# Varying a minibinder against a Desulfovibrio deaminase

The target is the cytidine and deoxycytidylate deaminase zinc-binding region from Desulfovibrio: MSAFRKRQDDAEQNKEDTTMSLDADELHRRHMLAAIEAAREGMLSGKGGPFGALITDPAGRVVSVACNEVLASRDCTMHAEVAALRKVGHLDLRGHTLYATGFPCVMCLGAILWSRVSTLYYCNDYAMTRAAGFDDEDFMREVGTVFGCTPSVVEEVSLPGLDIRRLALPEGAALYEEWKGLADRQLY

The starting binder has 68 residues: SLEKKAEALAEEARTLIEAIEEVENGDGETEYYDDFDNLLSAFELKVYLKMVEKELAKVLKRIAKANQ

Co-folded model of the target and the binder:
Amino acid sequence: MSAFRKRQDDAEQNKEDTTMSLDADELHRRHMLAAIEAAREGMLSGKGGPFGALITDPAGRVVSVACNEVLASRDCTMHAEVAALRKVGHLDLRGHTLYATGFPCVMCLGAILWSRVSTLYYCNDYAMTRAAGFDDEDFMREVGTVFGCTPSVVEEVSLPGLDIRRLALPEGAALYEEWKGLADRQLY
Amino acid sequence: SLEKKAEALAEEARTLIEAIEEVENGDGETEYYDDFDNLLSAFELKVYLKMVEKELAKVLKRIAKANQ
């Protein structure tokens, strides 16, 4: 990782091409792990629930990392995905990938679609998130009625403009176990 | 080499630790930016530090195995 305050020459970009051809799956795993760590940092500092997000540009470079900030911001819409999208500062995110530690709720899924993000990776499925104390089934059922969907099939939704993939990591489940163990956690 | 990679990661971690201390305990005039000119708060710096520490631990484990 380059220095943060000053531009650095690219002196260490001359690694052998074989080592620079990291497996795409390993890069996706690293990005999801960073999103999970963002969730952990945010929840432990009291910013919100156990949710993180990370966005990469078309070259795979990290351009945003965020956590849920609902409690810290007093803004009920400041889910990790929304916070991450707001940090990027571009109107059109075609070619970008978003990594969410949990499957996005209907609000965040709409924001992701609006931003034109091309690919979504998620770690924890909706059932795990409900079990951790975050249940938005009523909202999903109401929205689903308008669009002919039921809340119980959210991960099965087909969105032609968004490639949705699961990247299940044990660290995601561990994050929810840590959340459940916090004595001062707030549900929202 | 793995050893040179470990040395670079350790230096990056040290630099990140110092940046976090400056941002959290400084007079508010020290700012850090990424390669895209986005302001980095202590939050982003801490996430990056954890990822560097995890990669360093992975590299050190590989070095230890190579020396057995």

The binder's second helix lies across a hydrophobic target patch formed by Leu33, Ala34, Ala38 and Val65, bordered by charged residues including Glu26, Arg30 and Glu41. Its first helix and connecting loop gather around Phe4, near the target's N-terminus. Every structure and binding outcome here is computed rather than measured.

Each candidate is made from, and compared with, the best design so far, called the reference.

## p.Thr15Lys

What does a positive charge do here in the first helix? Predicted binding is essentially unchanged. Threonine rests against target Phe4, which lysine only grazes, suggesting that this contact is dispensable. The reference stays.

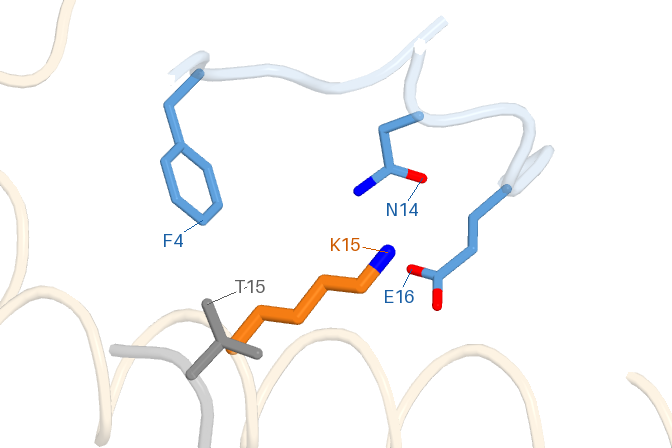
p.Thr15Lys near target Phe4, Asn14 and Glu16, with the old side chain gray, the new one orange and target residues blue. Here and below, any dashes link polar atoms that lie close in one sampled model; the text follows the consensus of the predictions, so the two can differ.

## p.Lys54Phe

Can an aromatic ring replace a charge in the second helix? Yes, this is a better predicted binder and becomes the reference. Lysine forms a salt bridge with target Glu37 but sits near the similarly charged Arg40. Phenylalanine finds no consistent partner in this model, while binder Phe43 gains contact with target Val65. Relief of charge repulsion may contribute.

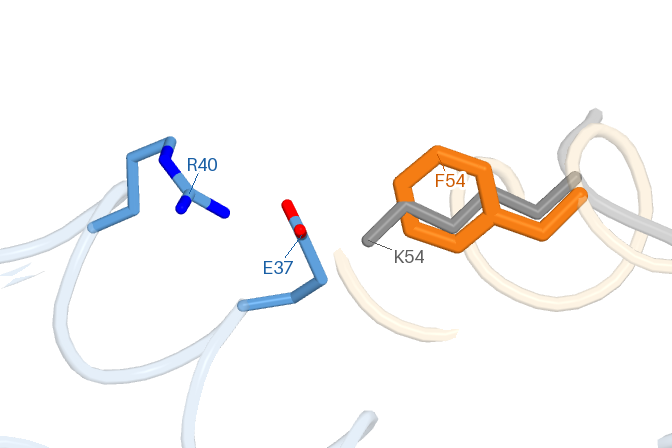
p.Lys54Phe with target Glu37 and Arg40.

## p.Leu9Phe

Does a larger hydrophobic residue matter early in the first helix? The modelled interaction holds level, so leucine stays. It has no persistent target contact here, and phenylalanine merely brushes target Lys15.

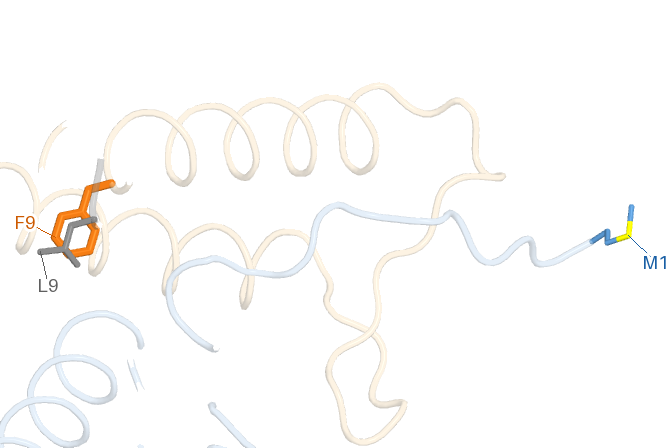
p.Leu9Phe with target Met1.

## p.Lys58Val

What if a lysine farther along the second helix becomes small and nonpolar? The result is a large predicted gain, and it is carried forward. Lysine pairs with target Glu26 but lies close to positive Arg29. Valine instead nestles against target Met20 and Leu22, probably trading conflicting charges for hydrophobic burial. Binder Tyr48 and Met51 also gain contacts with target Ala3 and Arg30, respectively.

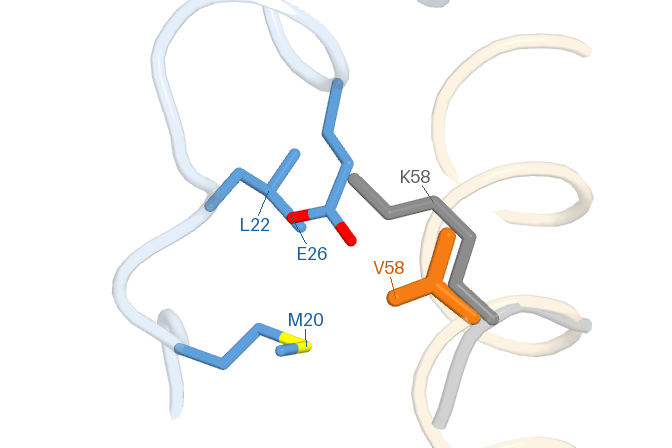
p.Lys58Val with target Met20, Leu22 and Glu26, the old binder overlaid on the new pose.

## p.Leu16Ile/p.Glu55Trp

How does one mutation in each helix fare? This pair makes a far poorer predicted binder, with no reliable placement on the target. In the reference, Leu16 touches target Phe4 and Glu55 forms a salt bridge with target Arg30. Isoleucine branches closer to the backbone, and tryptophan replaces charge with bulk; either could be responsible.

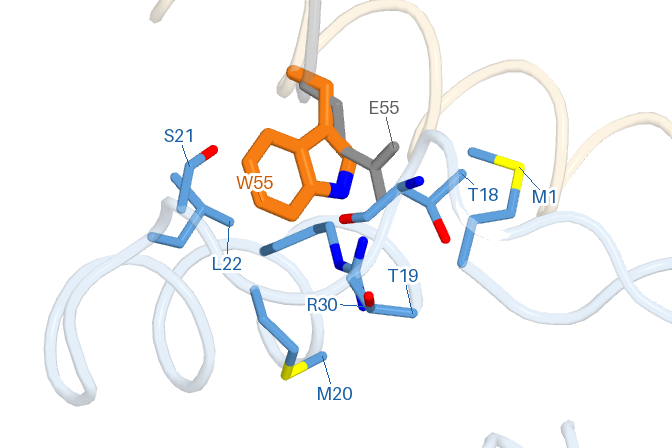
p.Glu55Trp with target residues including Met20, Leu22 and Arg30.

## p.Tyr48Gln

Can glutamine stand in for tyrosine in the second helix? The swap is expected to hurt badly. Tyrosine lies against target Ala3, whereas the candidate's binding position is uncertain. The broad ring may support the target's N-terminus in a way a flexible amide cannot.

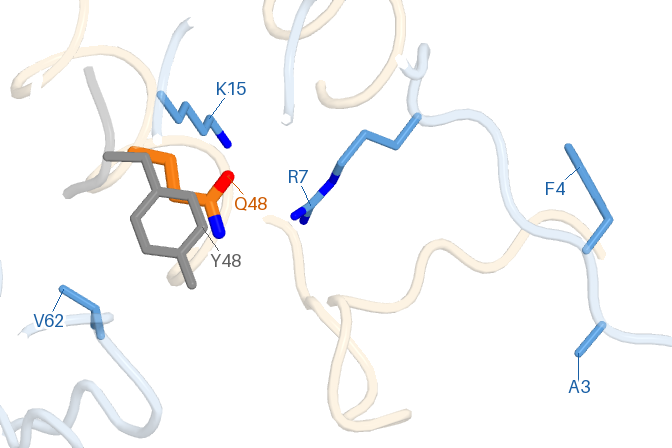
p.Tyr48Gln with target residues including Ala3, Phe4 and Val62.

## p.Tyr32Glu/p.Phe36Leu

What happens when the loop exchanges two aromatic residues? The modelled interaction gets much weaker. Tyr32 normally meets target Phe4 and Lys6, and Phe36 covers target Arg61 and Val63. No convincing complex emerges without them. Lost ring packing is a plausible cause, though the mutations' effects cannot be separated.

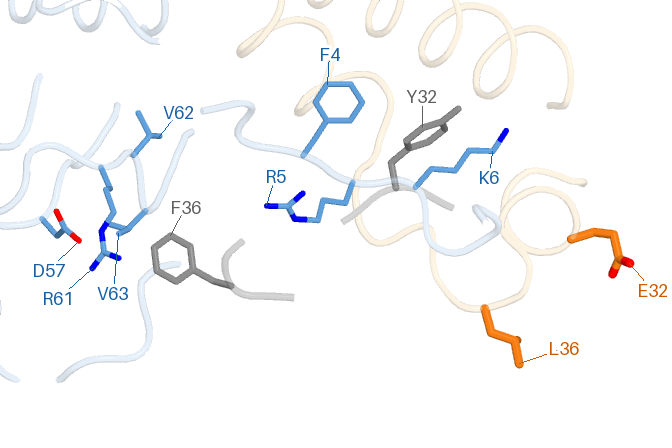
p.Tyr32Glu/p.Phe36Leu overlaid on the reference pose, with target residues including Phe4, Lys6, Arg61 and Val63.

## p.Val47Leu

Does one extra carbon in the second helix make a difference? It brings a large predicted loss. Valine fits against target Ala34, Ala38 and Val65, while leucine leaves the docking unresolved. Space at this close approach is probably limited.

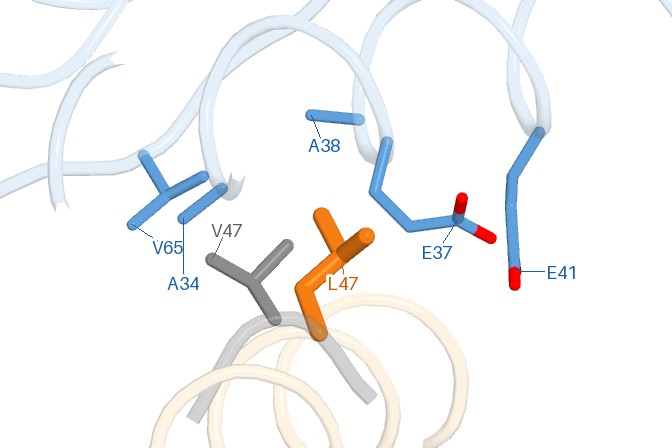
p.Val47Leu with target residues including Ala34, Ala38 and Val65.

## p.Met51Leu

Is leucine interchangeable with methionine one turn along? No, this candidate is expected to be a much weaker binder. Methionine reaches target Arg30, Ala34 and Val62, but leucine retains only Ala34. The salt bridge from binder Lys46 to target Glu41 also disappears. A flexible, unbranched chain seems to suit this surface.

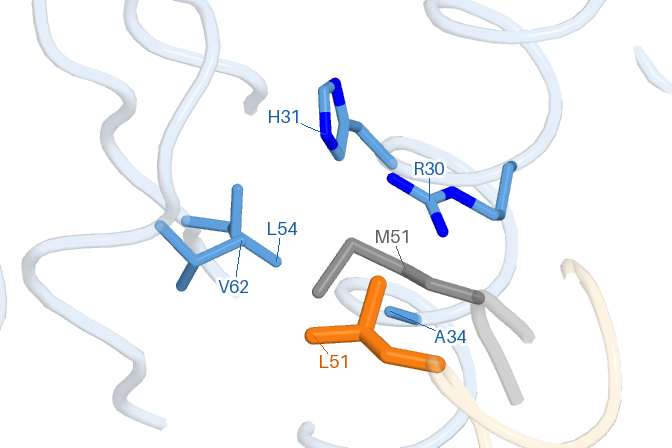
p.Met51Leu with target residues including Arg30, Ala34 and Val62.

## p.Tyr33Asp

Would an acid suit this loop position? Predicted binding falls sharply. Tyr33 makes a backbone-to-backbone hydrogen bond with target Arg5 and leans on Arg7; the aspartate candidate cannot be placed with confidence. Despite the positive charges nearby, the ring may matter more, perhaps by steadying the backbone pairing.

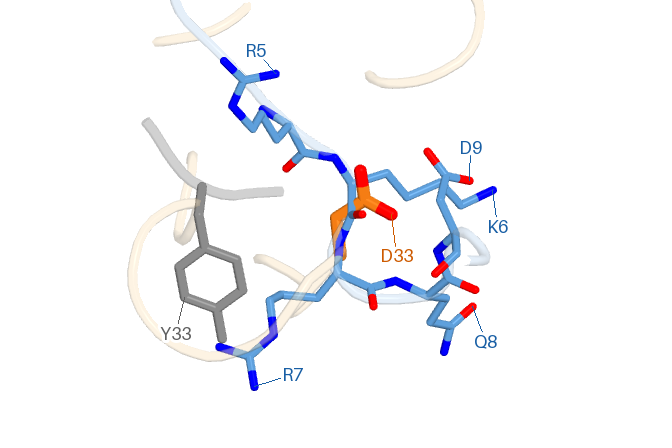
p.Tyr33Asp overlaid on the reference pose, with target residues including Arg5 and Arg7.

## p.Thr30Trp/p.Glu55Asp

What about a bulkier loop residue together with a shorter acid in the second helix? The modelled interaction gets stronger, and both mutations join Phe54 and Val58 in the reference. Trp30 keeps threonine's contact with target Lys6 but gives up its hydrogen bond to Gln8. Asp55 preserves the salt bridge to target Arg30 and adds contact with Met20. Binder Lys5 also gains a hydrogen bond to the backbone of target Thr19. Neither mutation can be credited alone.

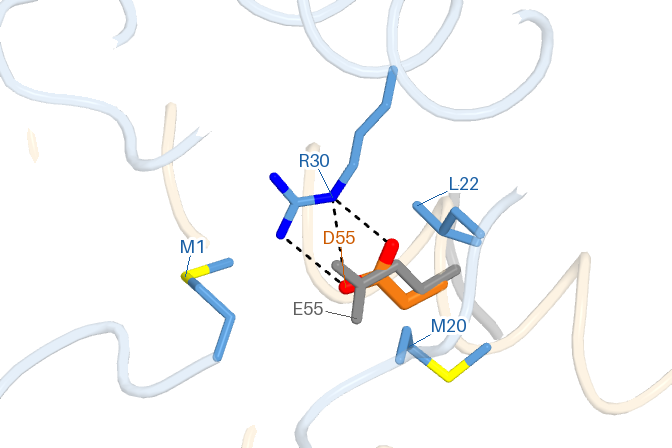
p.Glu55Asp with target Met1, Met20, Leu22 and Arg30.

## p.Ala8Asn/p.Glu12Tyr

Do two larger side chains in the first helix shift the balance? Predicted binding is about the same, and the reference stands. Alanine only skims the target, whereas Asn8 hydrogen-bonds to the backbone of target Asp17. Tyr12 exchanges glutamate's hydrogen bonds to target Ala3 and Thr18 for one to the Phe4 backbone, plus packing against Phe4 and Thr18. These trades may cancel.

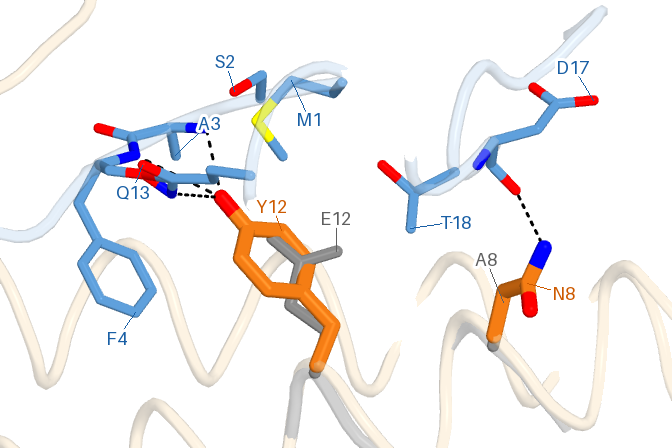
p.Ala8Asn/p.Glu12Tyr with target residues including Ala3, Phe4, Asp17 and Thr18.

## p.Phe54Trp

How does a bigger ring fare in the second helix? It makes a poorer predicted binder. In the current reference, Phe54 lies against target Glu26, Arg29, Arg30 and Leu33. Tryptophan loses the Glu26 contact, suggesting that its shape fits less well.

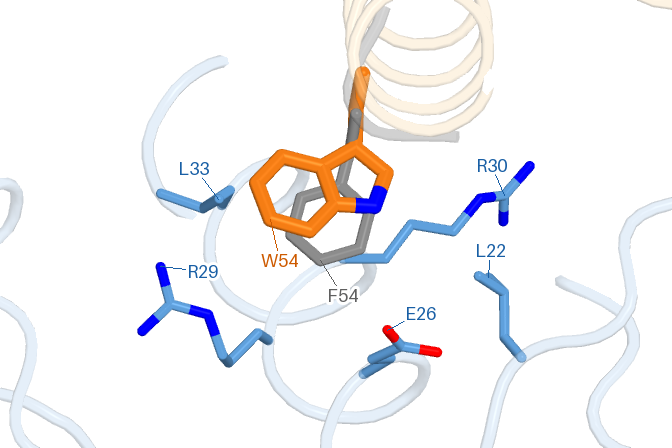
p.Phe54Trp with target Leu22, Glu26, Arg29, Arg30 and Leu33.

## p.Leu9Ser

Can this first-helix leucine become small and polar? The predicted loss is large. Leu9 now contacts target Thr18, and with serine the binder has no well-defined docking position. Since phenylalanine is tolerated in an earlier reference, hydrophobic bulk may be what counts, either for this contact or for the binder's fold.

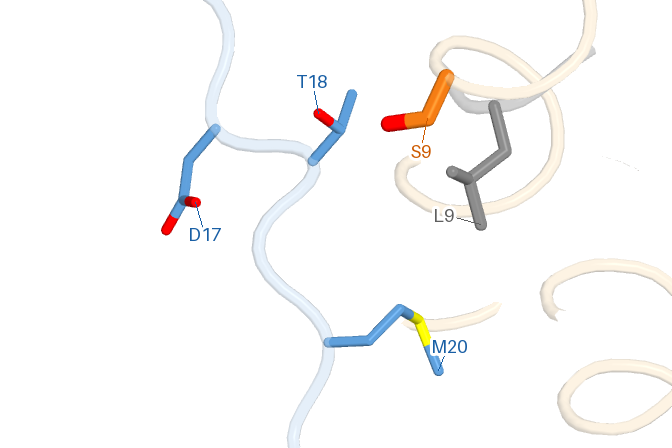
p.Leu9Ser overlaid on the reference pose, with target Asp17, Thr18 and Met20.

## p.Val47Leu in the current reference

Does this mutation behave differently alongside Trp30 and Asp55? It is again expected to hurt greatly. This time leucine can be placed: it keeps target Ala38 and Val65 but shifts from Ala34 to Glu37, while binder Lys46 loses its packing against target Glu41. That is consistent with crowding.

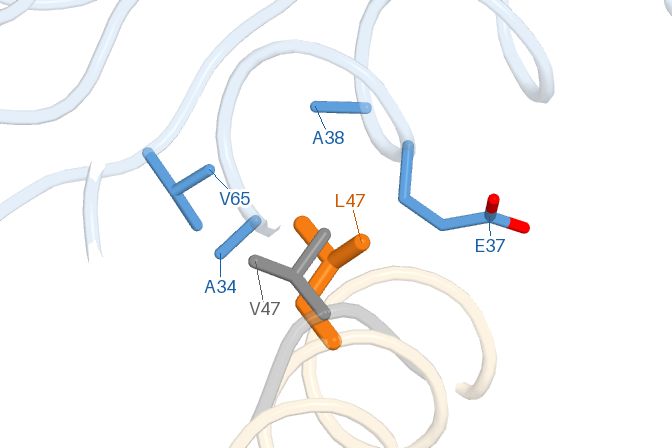
p.Val47Leu with target Ala34, Glu37, Ala38 and Val65.

## p.Phe54Arg

Could arginine's long side chain take the place of this ring? The candidate is a far poorer predicted binder. Of phenylalanine's target partners, only Leu33 remains, and binder Val47, Met51 and Val58 all lose some packing. As with lysine here, a positive charge probably sits poorly near the target's arginines.

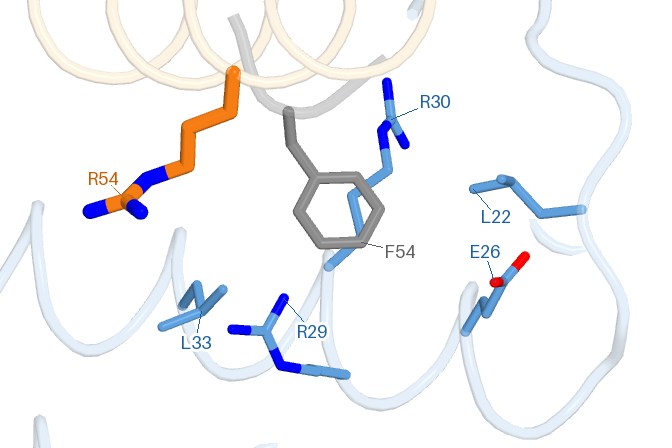
p.Phe54Arg with target Leu22, Glu26, Arg29, Arg30 and Leu33.

## p.Asp35Thr

Does removing a negative charge from the loop matter? Little changes in predicted binding, so aspartate stays. It scarcely reaches target Ser2, and threonine makes no lasting contact, suggesting a peripheral position.

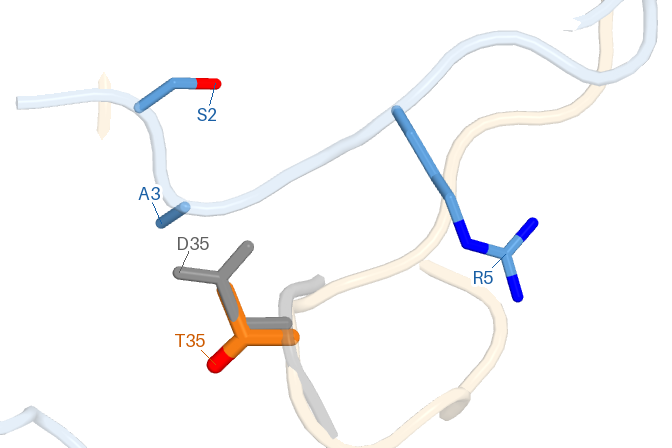
p.Asp35Thr with target Ser2, Ala3 and Arg5.

## What the predictions favor

The best design carries p.Thr30Trp/p.Lys54Phe/p.Glu55Asp/p.Lys58Val and is expected to be a far stronger binder than the start: SLEKKAEALAEEARTLIEAIEEVENGDGEWEYYDDFDNLLSAFELKVYLKMVEFDLAVVLKRIAKANQ

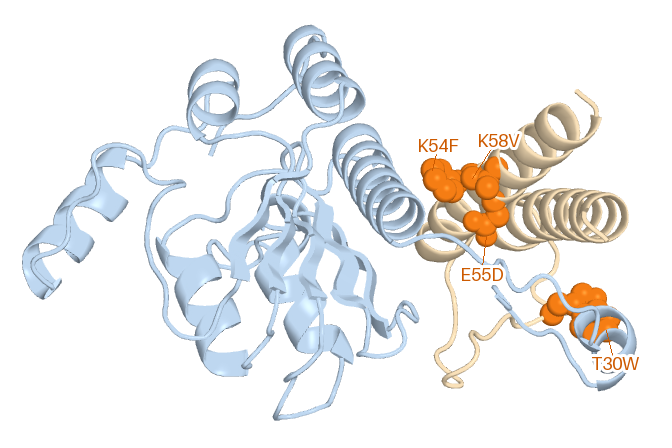
The final complex, with the target pale blue, the binder pale orange and side chains that differ from the start as orange spheres.

The predictions favor a closely fitted hydrophobic face on the binder's second helix. Phe43 covers the target around Ala38 and Val65, followed by compact valine at 47, flexible methionine at 51, phenylalanine at 54, and valine at 58 against target Met20 and Leu22. Complementary charges line this face, with binder Glu44, Lys46 and Asp55 pairing with target Lys87, Glu41 and Arg30, respectively.

The models also favor holding the target's N-terminal stretch, with aromatic rings at binder positions 33 and 48 and a sizeable hydrophobic residue at 9. Binder Leu16, Trp30, Tyr32, Phe36 and Asp55 are reasonable to keep, although their mutations are only assessed in pairs.

The changes predicted to be worth avoiding are positive charge at 54 or 58, tryptophan at 54, polar replacements like those tried at 9, 33 and 48, and leucine at 47 or 51, where shape appears to matter even when the chemistry is conserved.